Target, the bacterial arsenical resistance operon transcriptional repressor ArsD: MKIEFYEPAMCCTTGLCGPSVDERLVRLNEDLRRLQAEEPGITVERYAINQRPFKFRDNADVYKLVTANGKKILPVTTVDGKVVKTRNYPSYDEMRAELDRGTHES

Starting design, a 77-residue helical minibinder: SSDLERFRRDFALASPEEKRFVRHMLRLVLELNEDLIREAGGDRRARRRAERAARLMTRQFIRAFLPHAERVRRAAQ

Structure prediction before any mutation:
């Protein structure tokens, strides 16, 4: 199972190196650390638009959303290539629910 | 800078589809940079930090484009 984040512009991969602390990113980083520890078989990748712009084109559904809605659609989250959340990061519970649906039911 | 000059040259040689993609993505990066600077407010030091971060993020985008454009040009030869 692969979770991918399509994110606004960031100086580094976690987003915590910017000019101010973003509490949403602190929480996301903590939730991802917890989730990966519980489920070591998952892959998590993060694509800031300024660092990995071509990833945005590689997923047609993400590209359509971004071109139609602009920056306000970010962040966008996909699970196994399918868009599951836009405009906000998923909570731990939301990510857990996606994993349980994909991992245990497939 | 030489990275910007290479970017402009490579952009001029890019296909119409590549130009549209790059133009759109760069526009979003610049809009996000403007938001970052606006969010710093009136504090001079906070604005300077935001401006430095914005320049870094733009350079990162330009550099992310350069390796891709080179691969596309070589594949077309």
């Amino acid at each position: 199972m692969k979770i991918e984040f399509y994110e606004p512009a960031m100086c580094c991969t976690t987003g915590l190196c910017g000019p101010s602390v973003d509490e949403r990113l602190v929480r996301l980083n903590e939730d991802l650390r917890r989730l990966q520890a519980e489920e070591p078989g998952i892959t998590v990748e993060r694509y800031a638009i300024n660092q990995r712009p071509f990833k945005f084109r590689d997923n047609a559904d993400v590209y359509k959303l971004v071109t139609a809605n602009g920056k306000k659609i970010l962040p966008v989250t996909t699970v196994d290539g399918k868009v599951v959340k836009t405009r906000n990061y998923p909570s731990y519970d939301e990510m857990r629910a996606e994993l349980d649906r994909g991992t245990h039911e497939s | 800078s030489s990275d910007l000059e290479r970017f402009r040259r490579d952009f001029a040689l890019a296909s119409p589809e590549e130009k549209r993609f790059v133009r759109h993505m760069l526009r979003l990066v610049l809009e996000l940079n403007e938001d970052l600077i606006r969010e710093a407010g009136g504090d001079r030091r906070a604005r300077r930090r935001a401006e430095r971060a914005a320049r870094l993020m733009t350079r990162q985008f330009i550099r992310a484009f350069l390796p891709h454009a080179e691969r596309v040009r070589r594949a077309a030869q």

The site on ArsD has a helical part, including P53, F54, R57, Y63, T67 and K71, and a loop part, including P8 to C11, P19, I49 and N50. The binder lays its second and third helices across both. All structures and effects here come from computational prediction of the interface, not from measurement. Each mutant is built on the reference, the best design so far.

## Mutant 1: position 28

Seemingly, L to D at position 28 gives far lower predicted affinity than the starting design. Binder L28 rests against target I49, G70 and K71, while the mutant has no reliable pose. Aspartate probably pays heavily for shedding water beside the nonpolar I49, despite the nearby lysine.

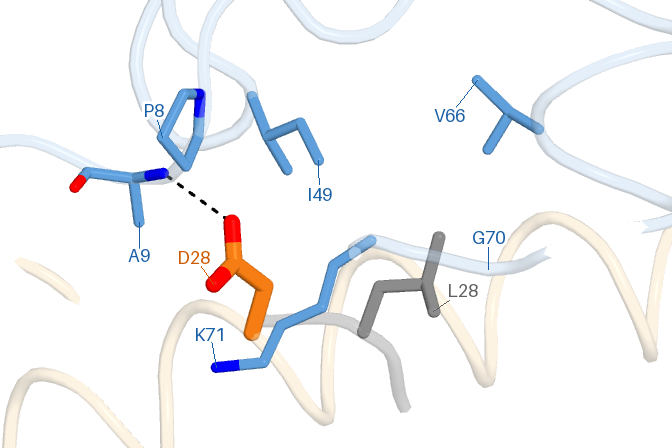
L to D at position 28 near target I49, G70 and K71, with the old side chain gray, the new one orange and target residues blue. In every panel, a dashed line is a polar contact in that particular model; only those that persist from model to model count as bonds in the text.

## Mutant 2: positions 20 and 21

In silico, R to F at position 20 with F to Y at 21 should lower affinity sharply. Binder F21 sits among target P53, F54, R57 and Y63. Tyrosine keeps these neighbors and hydrogen-bonds to the P53 backbone, but binder M25 loses target Y63. The new F20 only grazes Y63, where arginine made no lasting contact. An added hydrogen bond need not improve a design.

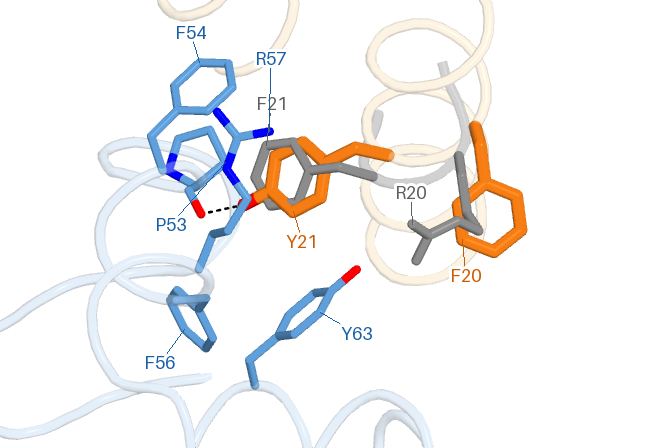
R to F at 20 and F to Y at 21, with target P53, F54, R57 and Y63.

## Mutant 3: positions 64 and 68

The mutant with A to G at position 64 and H to Y at 68 is predicted to be strongly affinity-lowering. In the reference, binder A64 touches target P53, and H68 meets target F54 and hydrogen-bonds to R57. The mutant cannot be placed confidently. Glycine may loosen the helix, or tyrosine may fit poorly.

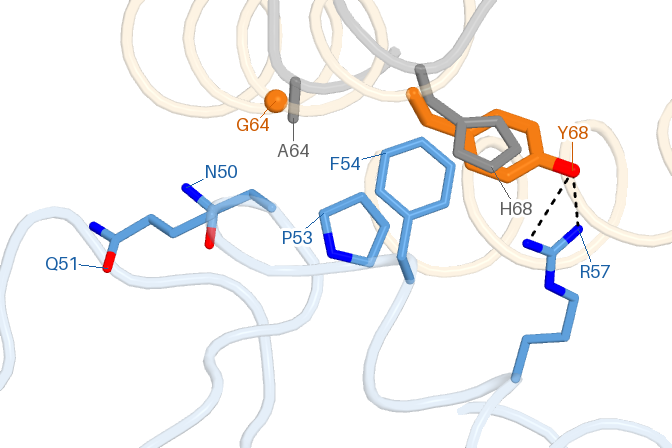
A to G at 64 and H to Y at 68, with target P53, F54 and R57.

## Mutant 4: positions 21, 50 and 56

With F to H at position 21, A to G at 50 and L to I at 56, the modelled interaction is severely undermined. Histidine hydrogen-bonds to target Y63 but loses P53, while binder positions 50 and 56 keep their contacts. A smaller, more polar ring may suit this patch badly, although glycine and isoleucine could also weaken the third helix.

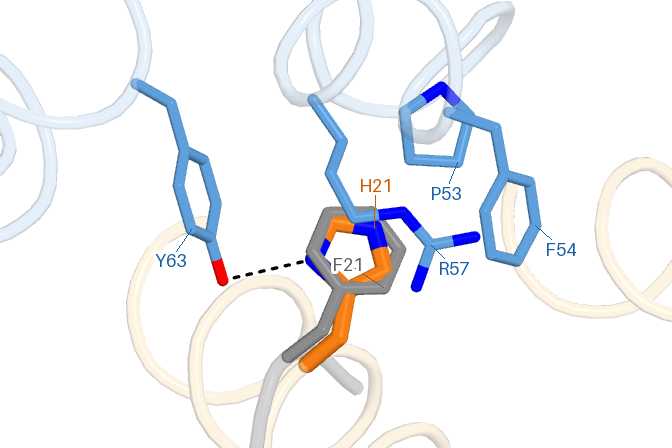
F to H at 21, with target P53, F54, R57 and Y63.

## Mutant 5: positions 29, 32 and 64

Combining V to A at position 29, L to N at 32 and A to D at 64 gives much lower predicted affinity. The original residues cover target I49 and N50; P8, A9 and K71; and P53, respectively. No dependable pose remains. Each mutation removes nonpolar surface or adds polarity, so none can be singled out.

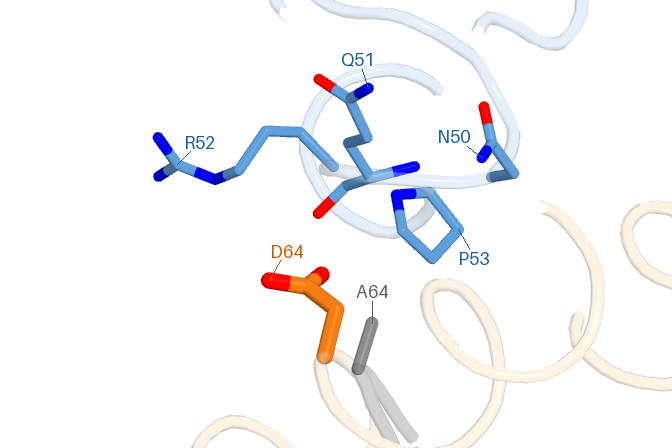
A to D at 64, with target N50, Q51 and P53.

## Mutant 6: position 21

In silico, F to G at position 21 should reduce affinity greatly. Glycine leaves target P53, F54 and R57 uncovered and scarcely reaches Y63. Farther off, binder L56 and Q60 lose target C11. This single mutation suggests that the phenyl ring anchors the interface.

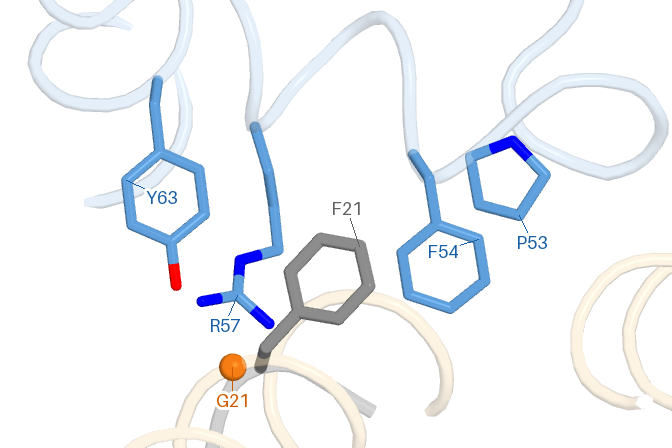
F to G at 21, with target P53, F54, R57 and Y63.

## Mutant 7: position 28

L to A at position 28 is predicted to be affinity-lowering. Alanine only brushes target I49 and K71, and a new contact between binder M25 and target F56 does not compensate. The loss is milder than with aspartate, suggesting that a gap here costs less than a buried charge.

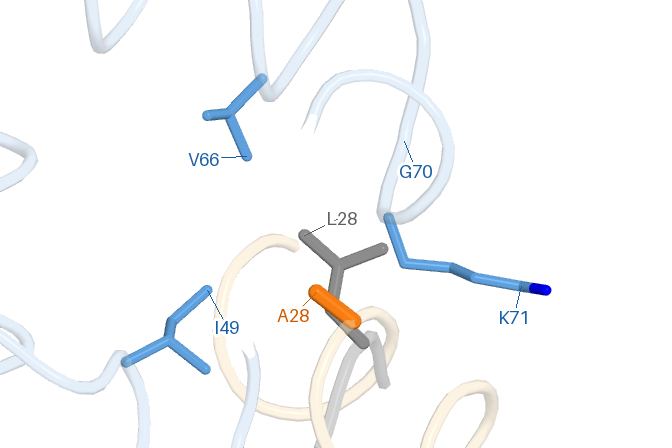
L to A at 28, with target I49, G70 and K71.

## Mutant 8: positions 50 and 61

With A to L at position 50 and F to L at 61, the computed interaction is essentially undisturbed. Like phenylalanine, binder L61 lies against target N50 and P53 and keeps the backbone hydrogen bond to N50, so a ring seems unnecessary. Binder L50 reaches target G18, perhaps offsetting contacts lost at target C11 and P19.

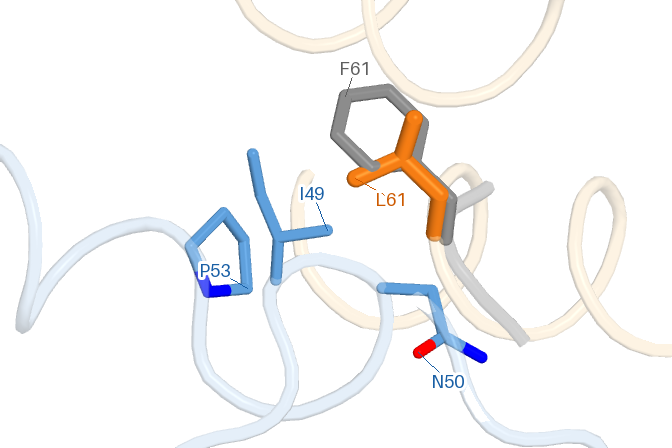
F to L at 61, with target I49, N50 and P53.

## Mutant 9: positions 13 and 24

The mutant with L to K at position 13 and H to Y at 24 has higher predicted affinity and becomes the reference. Binder H24 touches only target T67, whereas the longer tyrosine also covers V66 and hydrogen-bonds to its backbone. Binder M25 gains target F56. Position 13 makes no lasting contact either way, so tyrosine is the likelier cause, though it is not tested alone.

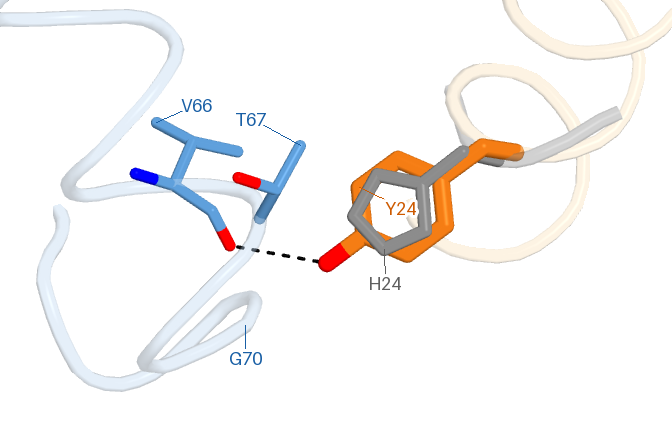
H to Y at 24, with target V66, T67 and G70.

## Mutant 10: positions 21, 25 and 31

In silico, F to Y at position 21, M to I at 25 and E to L at 31 should lower affinity. Tyrosine again bonds to the target P53 backbone. Binder M25 spans target I49, P53 and F56, but the shorter isoleucine reaches only I49. Leucine at 31 still touches target K71, now without a complementary charge. Any of the three could contribute.

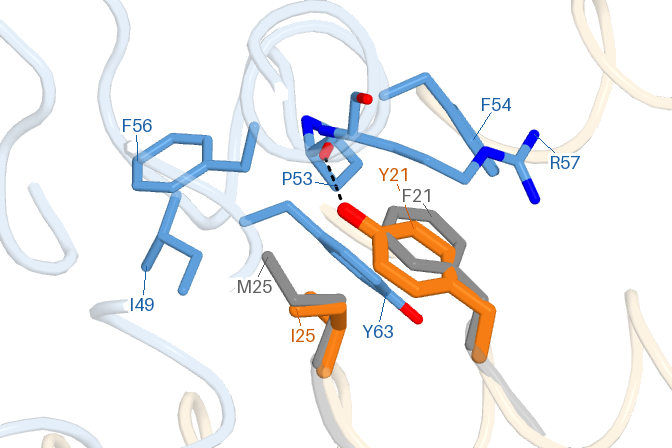
F to Y at 21 and M to I at 25, with target I49, P53, F54 and F56.

## Mutant 11: positions 25, 31 and 50

Together, M to R at position 25, E to A at 31 and A to S at 50 are predicted to be strongly affinity-lowering. No trustworthy pose emerges. Arginine is a plausible cause, since it brings charge to methionine's nonpolar seat among target I49, P53 and F56. However, the mutant also removes the glutamate beside target K71.

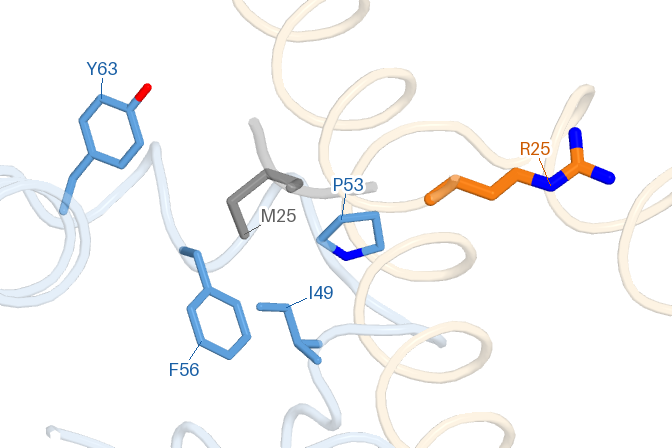
M to R at 25, laid onto the reference's pose, with target I49, P53, F56 and Y63.

## Mutant 12: position 53

After A to M at position 53, the modelled interaction is about as strong as before. Alanine skims target C11 and P19, and methionine settles against C11. This loop edge seems to accept extra bulk without rewarding it.

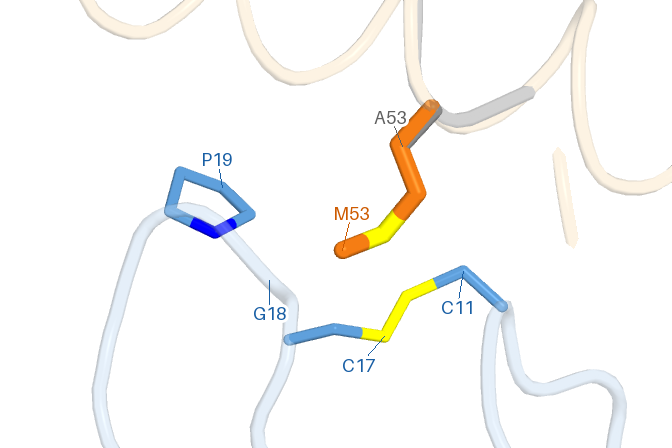
A to M at 53, with target C11 and P19.

## Mutant 13: positions 49, 60 and 61

Predicted affinity is far lower with R to I at position 49, Q to N at 60 and F to Y at 61. Binder Q60 hydrogen-bonds to target N50 and the C11 backbone; asparagine, one carbon shorter, makes neither bond. Binder Y61 keeps phenylalanine's contacts, and binder I49 leans more firmly on target P19. The lost bonds are thus the likeliest explanation.

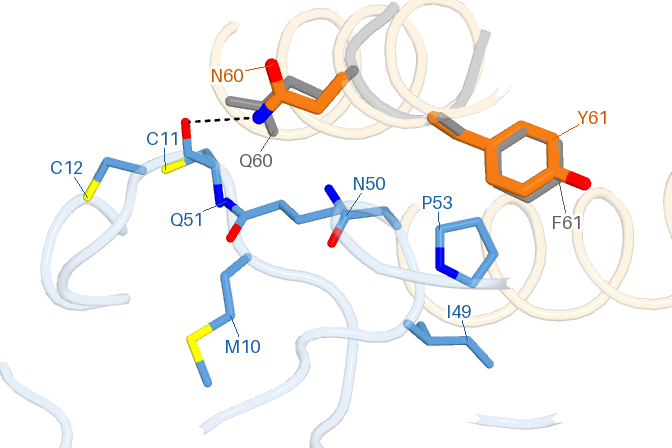
Q to N at 60 and F to Y at 61, with target C11, N50 and P53.

## Mutant 14: positions 18 and 68

In silico, E to D at position 18 with H to E at 68 should leave affinity about unchanged. Aspartate preserves the salt bridge to target R57. Glutamate at 68 lets go of target F54, while binder R49 gains a hydrogen bond to the target P19 backbone, possibly balancing the loss.

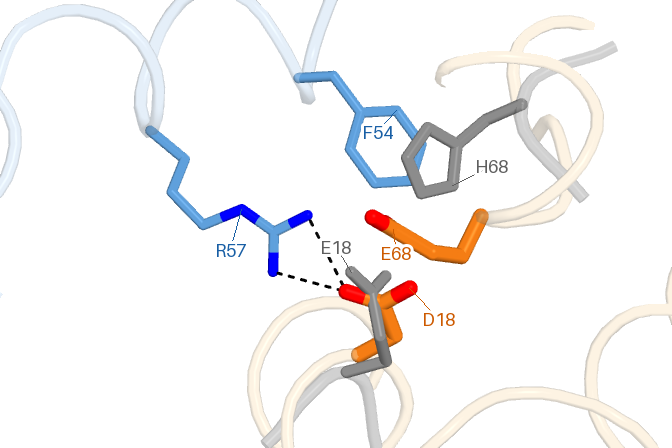
E to D at 18 and H to E at 68, with target F54 and R57.

## Mutant 15: position 18

E to W at position 18 is computed to be affinity-lowering. Tryptophan trades the salt bridge with target R57 for contact with F54, and binder M57 loses a backbone hydrogen bond to target N50. Charge pairing appears to matter more here than added aromatic surface.

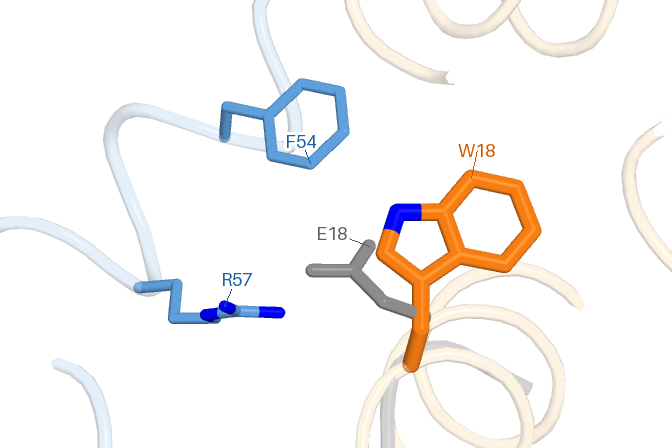
E to W at 18, with target F54 and R57.

## Mutant 16: position 50

With A to V at position 50, the predicted interaction is undermined. Valine reaches target P19, which alanine does not steadily touch, but binder E18 loses its bridge to target R57, and binder M57 its bond to target N50. The local contact does not explain this; valine's poor helix-forming tendency may play a part.

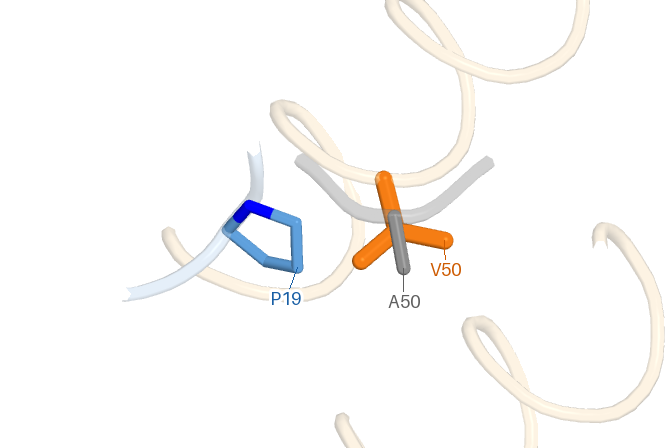
A to V at 50, with target P19.

## Mutant 17: positions 68 and 71

Seemingly, H to E at position 68 with R to E at 71 lowers predicted affinity. Binder E68 stays against target F54, and position 71 has no stable contact before or after, but binder E18 loses its bridge to target R57. Since mutant 14 tolerates E68, the further negative charge may be disturbing this region.

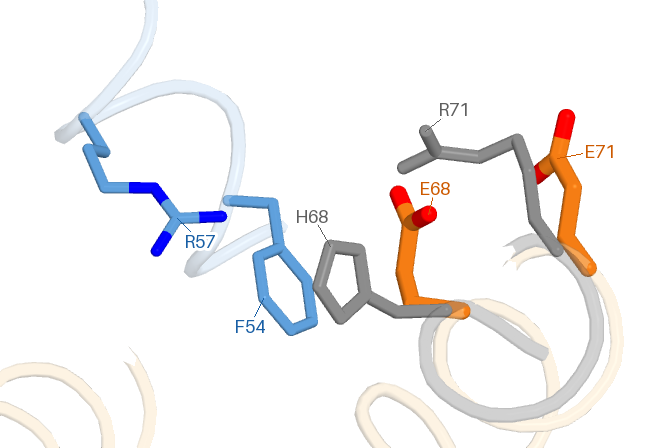
H to E at 68 and R to E at 71, with target F54 and R57.

## Mutant 18: position 32

In silico, L to K at position 32 should raise affinity, and this mutant becomes the reference. Leucine touches target P8, A9 and K71; lysine keeps only A9. Elsewhere, binder V22 gains target F54, V29 gains A9, and R49 bonds to the P19 backbone, while other contacts lapse. Lysine's own contacts do not explain the gain, which may reflect a slight resettling of the binder.

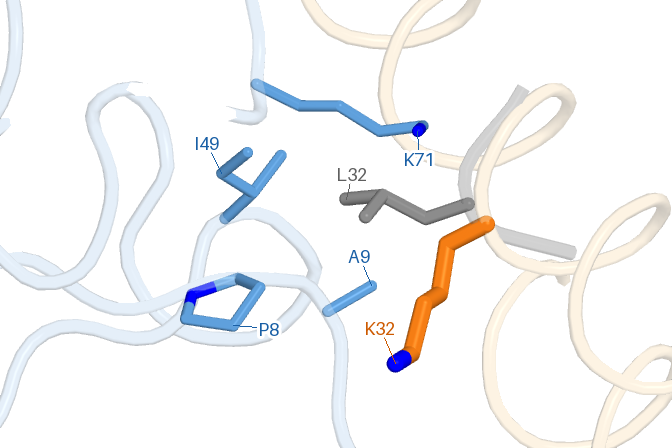
L to K at 32, with target P8, A9 and K71.

## Mutant 19: positions 18, 32 and 71

The mutant with E to D at position 18, K to E at 32 and R to A at 71 is predicted to be affinity-enhancing and replaces the reference. Binder E32 keeps target A9 and forms a salt bridge with target K71, replacing like charges with opposite ones. Binder D18 still pairs with target R57, and binder A71 stays off the interface. The new bridge is the probable source of the gain, although no mutant isolates it.

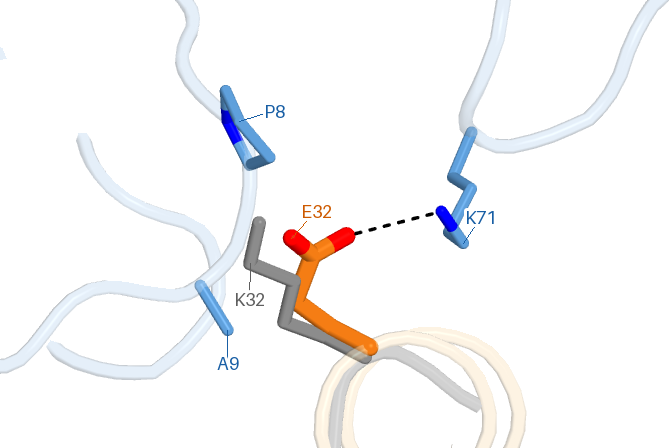
K to E at 32, with target P8, A9 and K71.

## What ArsD asks of a binder

Mutant 19 is the best design overall, with a confidently modelled interface and far higher predicted affinity than the start. It carries forward K13, D18, Y24, E32 and A71.

Final sequence: SSDLERFRRDFAKASPEDKRFVRYMLRLVLEENEDLIREAGGDRRARRRAERAARLMTRQFIRAFLPHAEAVRRAAQ

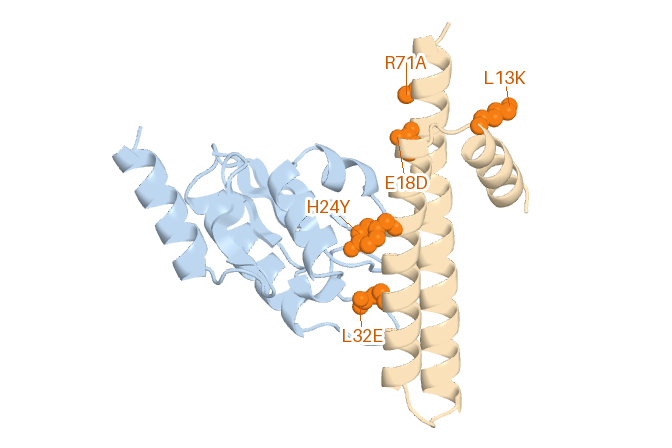
The whole final complex, with the target pale blue, the binder pale orange and side chains that differ from the start as orange spheres.

The predictions favor a nonpolar center on the binder's second helix: phenylalanine at 21 among target P53, F54, R57 and Y63, methionine at 25 across I49, P53 and F56, and leucine at 28 against I49. Beside it, they favor tyrosine at 24, reaching target V66, and acidic partners for the target's basic residues, with position 18 facing R57 and positions 32 and 35 facing K71.

On the third helix, they point to glutamine at 60, long enough to bond with target C11 and N50. Position 61 appears to accept leucine as well as phenylalanine, and position 53 alanine or methionine.

The predictions argue against removing the ring at 21, shrinking or charging 28, replacing the acid at 18 with tryptophan, and placing valine at 50. Less certainly, because these mutations come in combinations, they disfavor polar rings at 21, isoleucine or arginine at 25, asparagine at 60, and glycine or aspartate at 64.